# Nanobody side chains at the surface of a bacterial heme oxygenase

The nanobody covers a surface of the staphylobilin-producing heme oxygenase that is built from several strands, a helical stretch rich in aromatic residues, and a loop rich in glycine and proline.

Target sequence: MYLTINRFKVRPGQEAAFEEIWQNRESKLPDMDGFVEFHLFRGATTEEATIYLSHTLWRDKAAFDGWAKSQNFRGSHKGVRDHGTIYLGPPELEIYDSVQRISAKG

Starting nanobody: EVQLVESGGGLVQPGRSLTLSCAASGFTGNFYSVGWYRQAPGKQRELVAAIDFDIIYYADSVKGRFTISRDNAKNSIYLQMNSLRPEDTALYYCAAIELKGIRLIKYWGQGTQVTVSS

Predicted structure:
Amino acid sequence: MYLTINRFKVRPGQEAAFEEIWQNRESKLPDMDGFVEFHLFRGATTEEATIYLSHTLWRDKAAFDGWAKSQNFRGSHKGVRDHGTIYLGPPELEIYDSVQRISAKG
Amino acid sequence: EVQLVESGGGLVQPGRSLTLSCAASGFTGNFYSVGWYRQAPGKQRELVAAIDFDIIYYADSVKGRFTISRDNAKNSIYLQMNSLRPEDTALYYCAAIELKGIRLIKYWGQGTQVTVSS
């Protein structure tokens, strides 16, 4: 399992705007080979920021690379969105390999 | 190895425009994130604009005047700078982050000088 986390620093007072953008997106993730699950978590709110984590689980790095390549090679000068009023900076990426997985009985 | 080469800097009058370009070469993967930083004399380097997949960030001081873009077919990153002010005078650096396994590798260009004065 290959886990990618994006850490977002959202300006205080912009939480609803941030969540609306993400909740209203049409995600292509369910169609991607090797996609396992996605969660968007809202964390603590401080004077400086509200932290959000996008938690995306992939079967392996190759599956993530396939998705990342599809997002990076769409061509032309289309920036996706200007969200500078929402974010305090660019997302911070964290990456992990799974060393143990325990699932609920299903 | 990976190289980022900036171009398009110069001396311009206030209110004018410049387009900075950053050509990337020598990489074997995809860049997760690309951005422009600047450093004015005697100041710390600051982030100006960045693209992380589908999310774009601008510093408050440049919002509405600068536009970042990328062209993956040309492996190039651009910064359109409009309504330039003397405060925009700085050495501008291109930066990119490559993913290799679980490692994040950040690359910097050498910088291109932008000078805004009468």

All structures and effects described here come from computation, and none has been measured in an experiment. Residues are numbered sequentially along each chain, without an antibody numbering scheme. Each variant is made from the baseline, the best design so far, and is compared with it. Swaps are always in the nanobody, and target residues are labelled as such.

## The helical face and the strands

F53N/L104Y changes a CDR2 phenylalanine lying against target F64, W67, A68 and Q71, and a CDR3 leucine touching target L93. The variant is predicted to bind worse. It cannot be placed reliably on the target. A small amide may suit this nonpolar patch poorly, but either swap could be responsible.

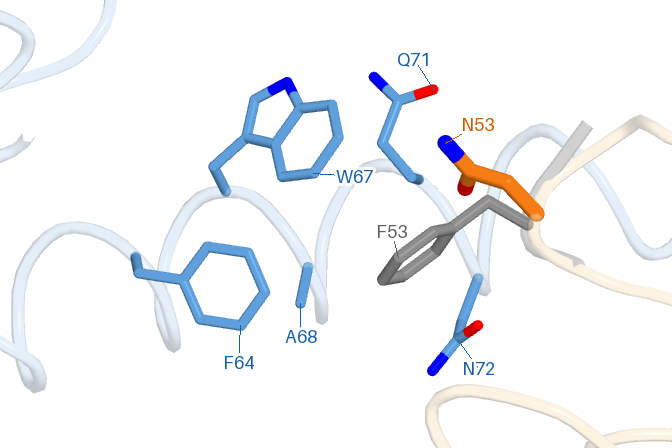
F53N beside target F64, W67, A68 and Q71, with the old side chain gray, the new one orange and target residues blue. Here and below, any dashes link polar atoms that lie close in one sampled model; the description keeps to bonds found in a majority of the models.

In CDR3, G101 makes a backbone hydrogen bond to target Y2, and I102 rests on target I95 and Y96. G101E/I102L is expected to hurt. With no dependable model of the complex, the effects of added charge and altered shape remain unclear.

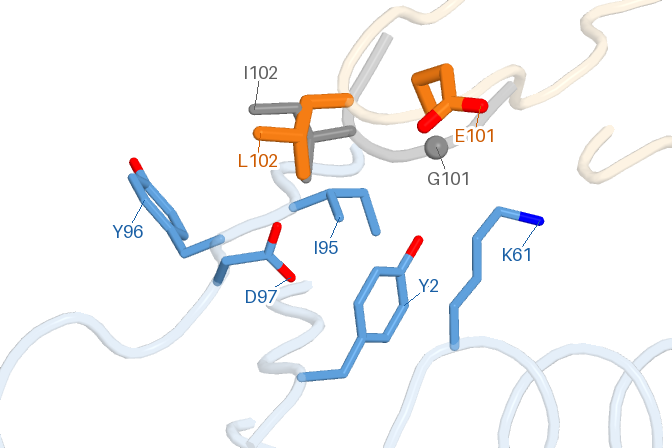
G101E/I102L near target Y2, I95, Y96 and D97.

## CDR2 and the glycine-proline loop

D52T replaces an aspartate that sits against target P91. Predicted affinity increases, and D52T enters the baseline. Threonine keeps the contact, and probably suits the nonpolar proline ring because it offers a methyl group and no charge. Elsewhere, nanobody K63 leaves target T85 for a hydrogen bond to the backbone of target G84, nearing the like charge of target R11, and nanobody I102 loses target Y96.

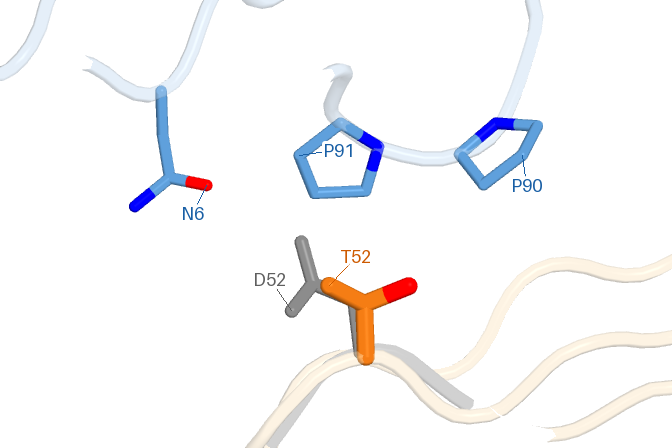
D52T next to target N6, P90 and P91.

I55D/Y57L alters an isoleucine touching target F8 and P91 and a tyrosine lying along target L88, G89 and P90. The predicted effect is strongly negative. No reliable structure emerges, though placing a charge among nonpolar groups and removing a ring from the loop could both be costly.

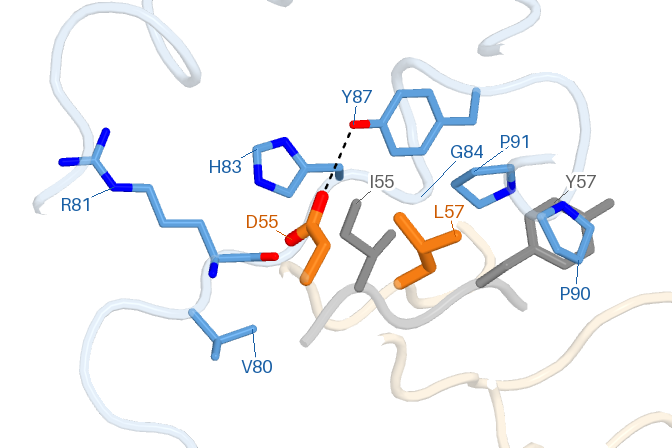
I55D/Y57L with target Y87, P90 and P91.

D54I/Y57R changes the same tyrosine along with an aspartate that only grazes target Q71. Binding is predicted to weaken greatly. The new side chains cannot be located with confidence, so contacts offer no explanation.

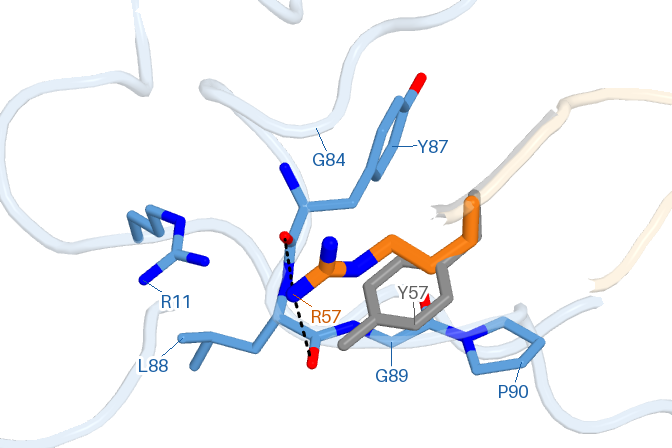
Y57R near target R11, L88, G89 and P90.

F53Y/Y57Q adds a hydroxyl to the ring touching target W67 and puts a flexible amide in place of the ring on the target loop. This variant is predicted to bind much worse. Its geometry is uncertain, but the loss of Y57 is a common thread in these large setbacks.

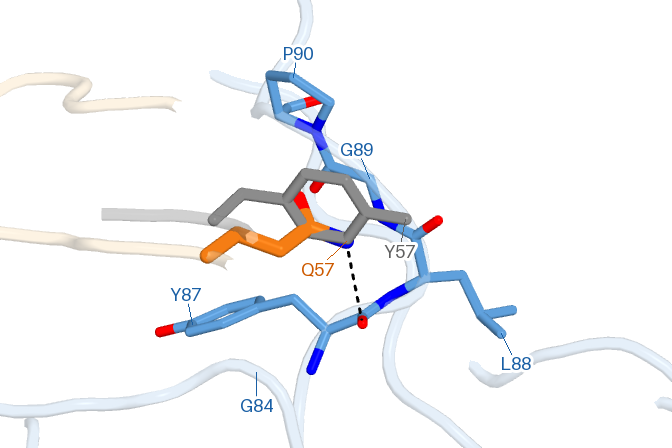
Y57Q alongside target Y87, L88, G89 and P90.

N30I/Y57M pairs a swap of that loop-facing tyrosine with one in CDR1, where N30 lightly brushes target D65, A68 and K69. Predicted affinity decreases. I30 settles against those helical residues, while M57 meets target G84, Y87 and G89 but misses L88 and P90. Nanobody I55 also loses target P91, so poorer coverage of the prolines may be the cause.

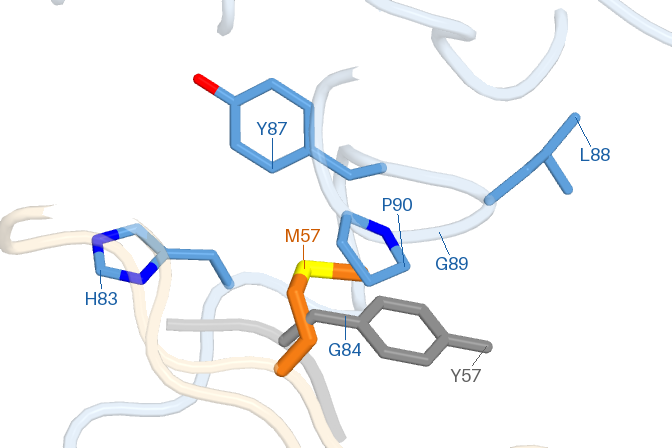
Y57M among target G84, Y87, G89 and P90.

I56L/Y57M again removes the ring from the target loop, and reshapes an isoleucine that skims target G79 through H83. The pair is expected to hurt badly. There is no trustworthy structure to show why methionine fares worse in this company.

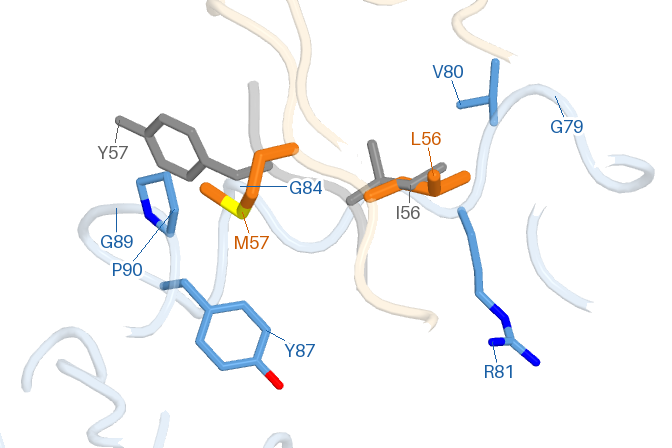
I56L/Y57M near target V80, R81, Y87 and P90.

N30V/Y57N returns to the asparagine beside the target helix and the tyrosine on target L88 through P90. The predicted effect is negative. V30 touches target A68 and K69, while N57 retains target G89 and P90 and hydrogen bonds to the G89 backbone. That bond may be too little compensation for the lost ring surface.

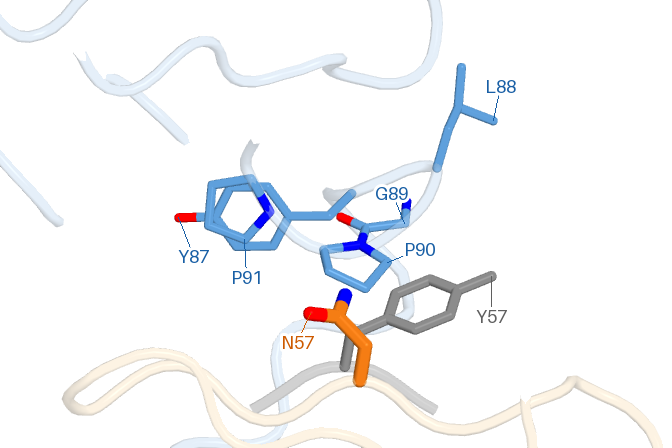
Y57N beside target L88, G89 and P90.

## Where helices and strands meet

Y32Q/F53M replaces two aromatic residues, which contact target L93 and W67 respectively. Predicted binding is about the same, so the baseline still carries only D52T. Q32 touches target F64 and L93, and M53 also reaches F64. Methionine may supply enough nonpolar surface to stand in for phenylalanine.

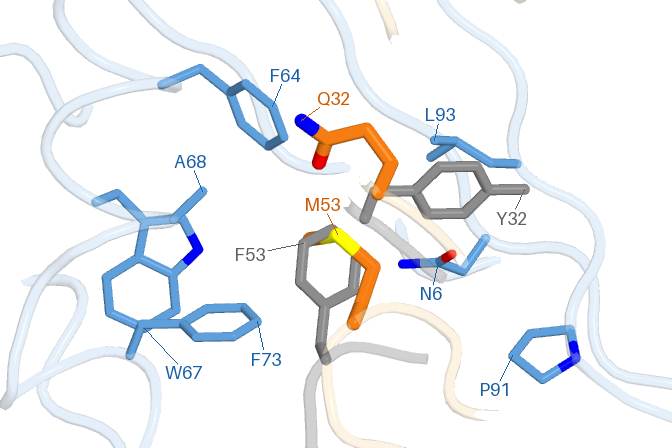
Y32Q/F53M with target F64, W67 and L93.

N30I/L99V changes the asparagine that brushes target D65, A68 and K69 and shortens a CDR3 leucine on target F64 and I95. The pair is predicted to strengthen binding and joins the baseline. I30 fits more closely against the helix, V99 keeps the leucine's partners, and nanobody I102 and L104 gain target Y96 and I95 respectively. Closer packing at either site could account for the gain. N30I also appears in a losing pair with Y57M, which shows how little a pair can reveal about one member.

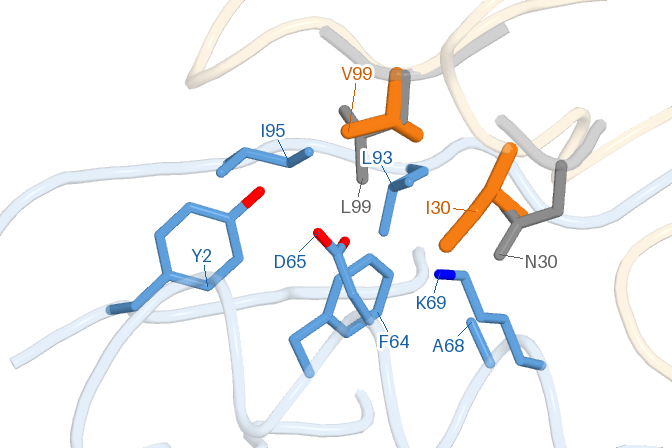
N30I/L99V near target F64, D65, A68, K69 and I95.

## The flanks and tip of CDR2

In I51T/Y58W, the isoleucine has no consistent target contact and the tyrosine only just reaches target G84. The variant is predicted to bind worse. T51 stays out of contact, W58 merely skims target H83 and G84, and nanobody V99 loses target F64. These small changes do not clearly explain the result.

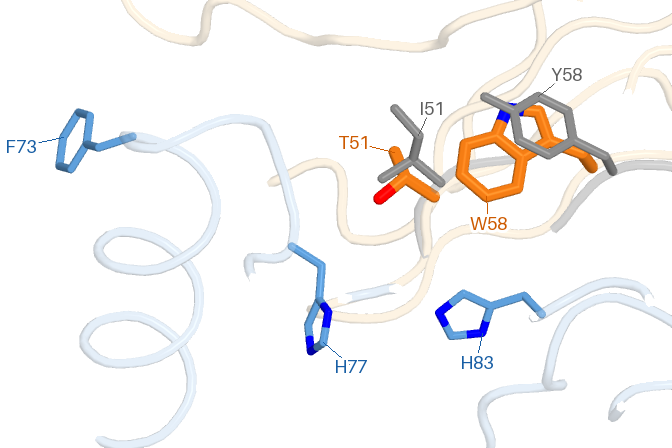
I51T/Y58W with target F73, H77 and H83.

I51L/F53D changes that same isoleucine and the phenylalanine now nestled against target F64, W67, A68 and L93. Predicted affinity falls. L51 makes no steady contact, D53 touches only target Q71, and nanobody I55 loses target F8 and W22, although nanobody D54 picks up W22. As with asparagine, a short polar group at position 53 probably leaves the aromatic patch poorly covered.

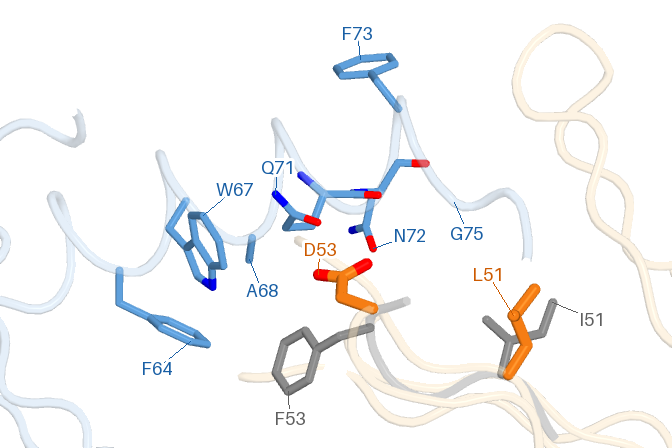
I51L/F53D near target F64, W67, A68 and Q71.

F31T/D54Y replaces a CDR1 ring that has no stable partner in the baseline and the aspartate grazing target Q71. The predicted effect is positive, and both swaps are carried forward. T31 hardly reaches target N72, whereas Y54 lies against target N6, F8, W22 and W67. Nanobody I55 gives up target F8 and W22, and nanobody V99 loses target F64. Fitting a ring into this aromatic cluster is the likeliest source of the gain, though D54Y is not tested alone.

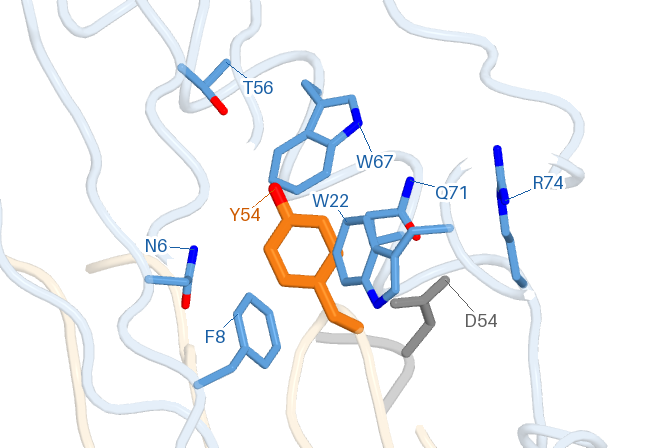
D54Y among target N6, F8, W22 and W67.

## Strand contacts and the neighbouring loop

I102V trims a methyl group from the side chain on target I95, Y96 and D97. Predicted affinity is essentially unchanged, and the baseline stays. V102 still covers target I95 and Y96, suggesting that the extra reach matters little.

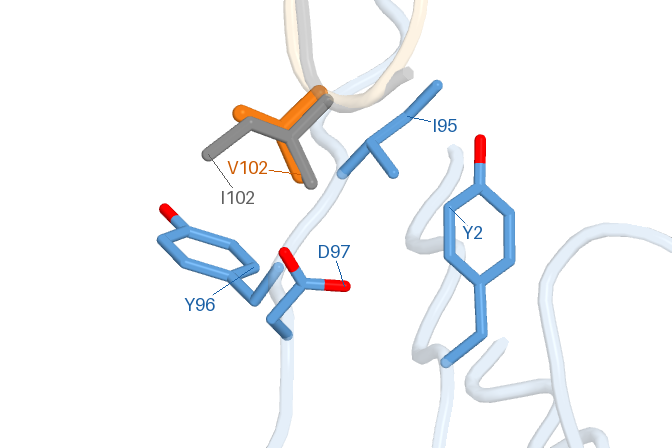
I102V beside target I95, Y96 and D97.

Y32I/G101L removes a tyrosine that hydrogen bonds to target N6 and touches target L93, and adds a side chain where the backbone bonds to target Y2. The predicted effect is neutral, and neither swap is kept. I32 still meets target L93 and L101 preserves the backbone bond, so the bond to target N6 appears dispensable.

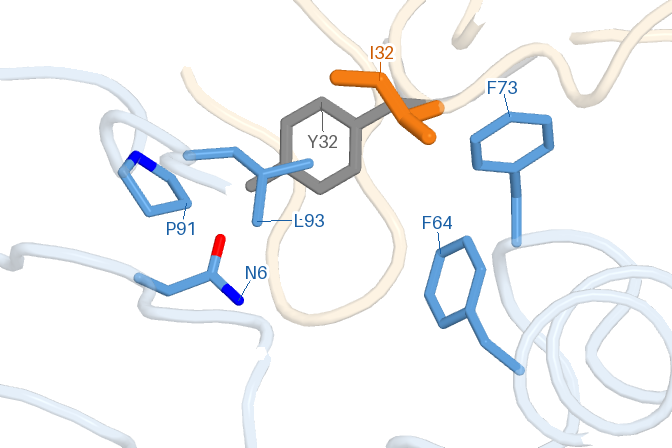
Y32I near target N6, F64 and L93.

Y57H/L104V changes the ring spanning target Y87 through P90 and the leucine on target L93 and I95. It is predicted to bind about as well as the baseline and is not adopted. H57 holds target Y87, G89 and P90, and V104 retains the leucine's partners. Unlike the other replacements at position 57, histidine is a flat aromatic ring, which may be what this loop needs.

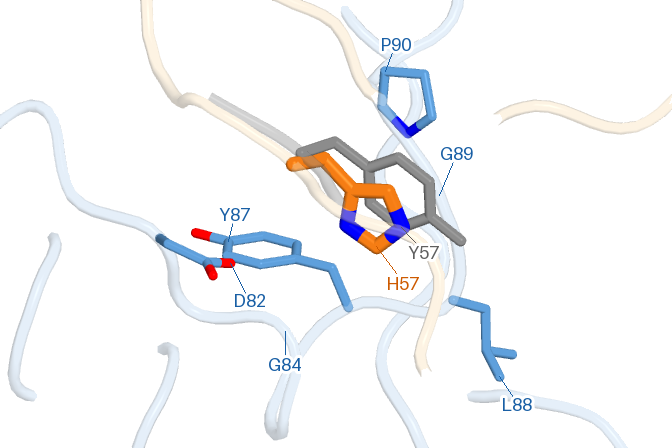
Y57H along target Y87, G89 and P90.

## The whole interface

The best design in the series carries N30I/F31T/D52T/D54Y/L99V. It is predicted to bind far better than the start, with moderate confidence in the modelled interface.

Final nanobody: EVQLVESGGGLVQPGRSLTLSCAASGFTGITYSVGWYRQAPGKQRELVAAITFYIIYYADSVKGRFTISRDNAKNSIYLQMNSLRPEDTALYYCAAIEVKGIRLIKYWGQGTQVTVSS

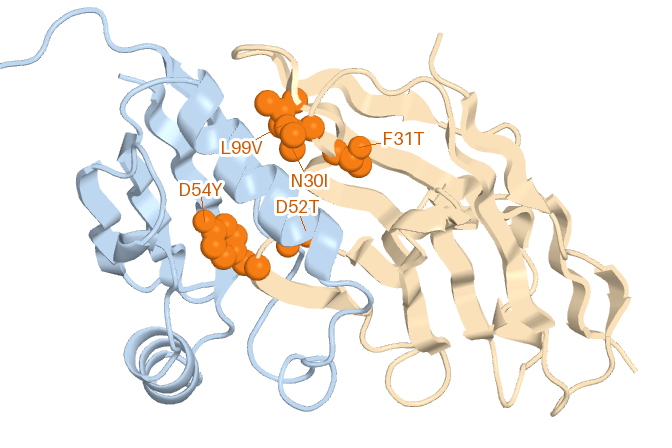
The final complex, with the target pale blue, the nanobody pale orange and side chains that differ from the start as orange spheres.

The predictions favor a largely aromatic CDR2 at the centre of the interface: a ring at 57 along target G89 and P90, tyrosine at 54 among target F8, W22 and W67, and phenylalanine or perhaps methionine at 53 against the helix. Threonine is preferred to aspartate at 52, the only gain traced to a single swap.

Around this core, they favor branched nonpolar side chains at 30 on the helix, at 55 by target P91, and at 99, 102 and 104 on the strands. Positions 32 and 101 tolerate some change. Although the evidence comes from paired swaps, the changes to avoid are nonaromatic residues at 57, short polar or acidic ones at 53, and probably a charge at 55.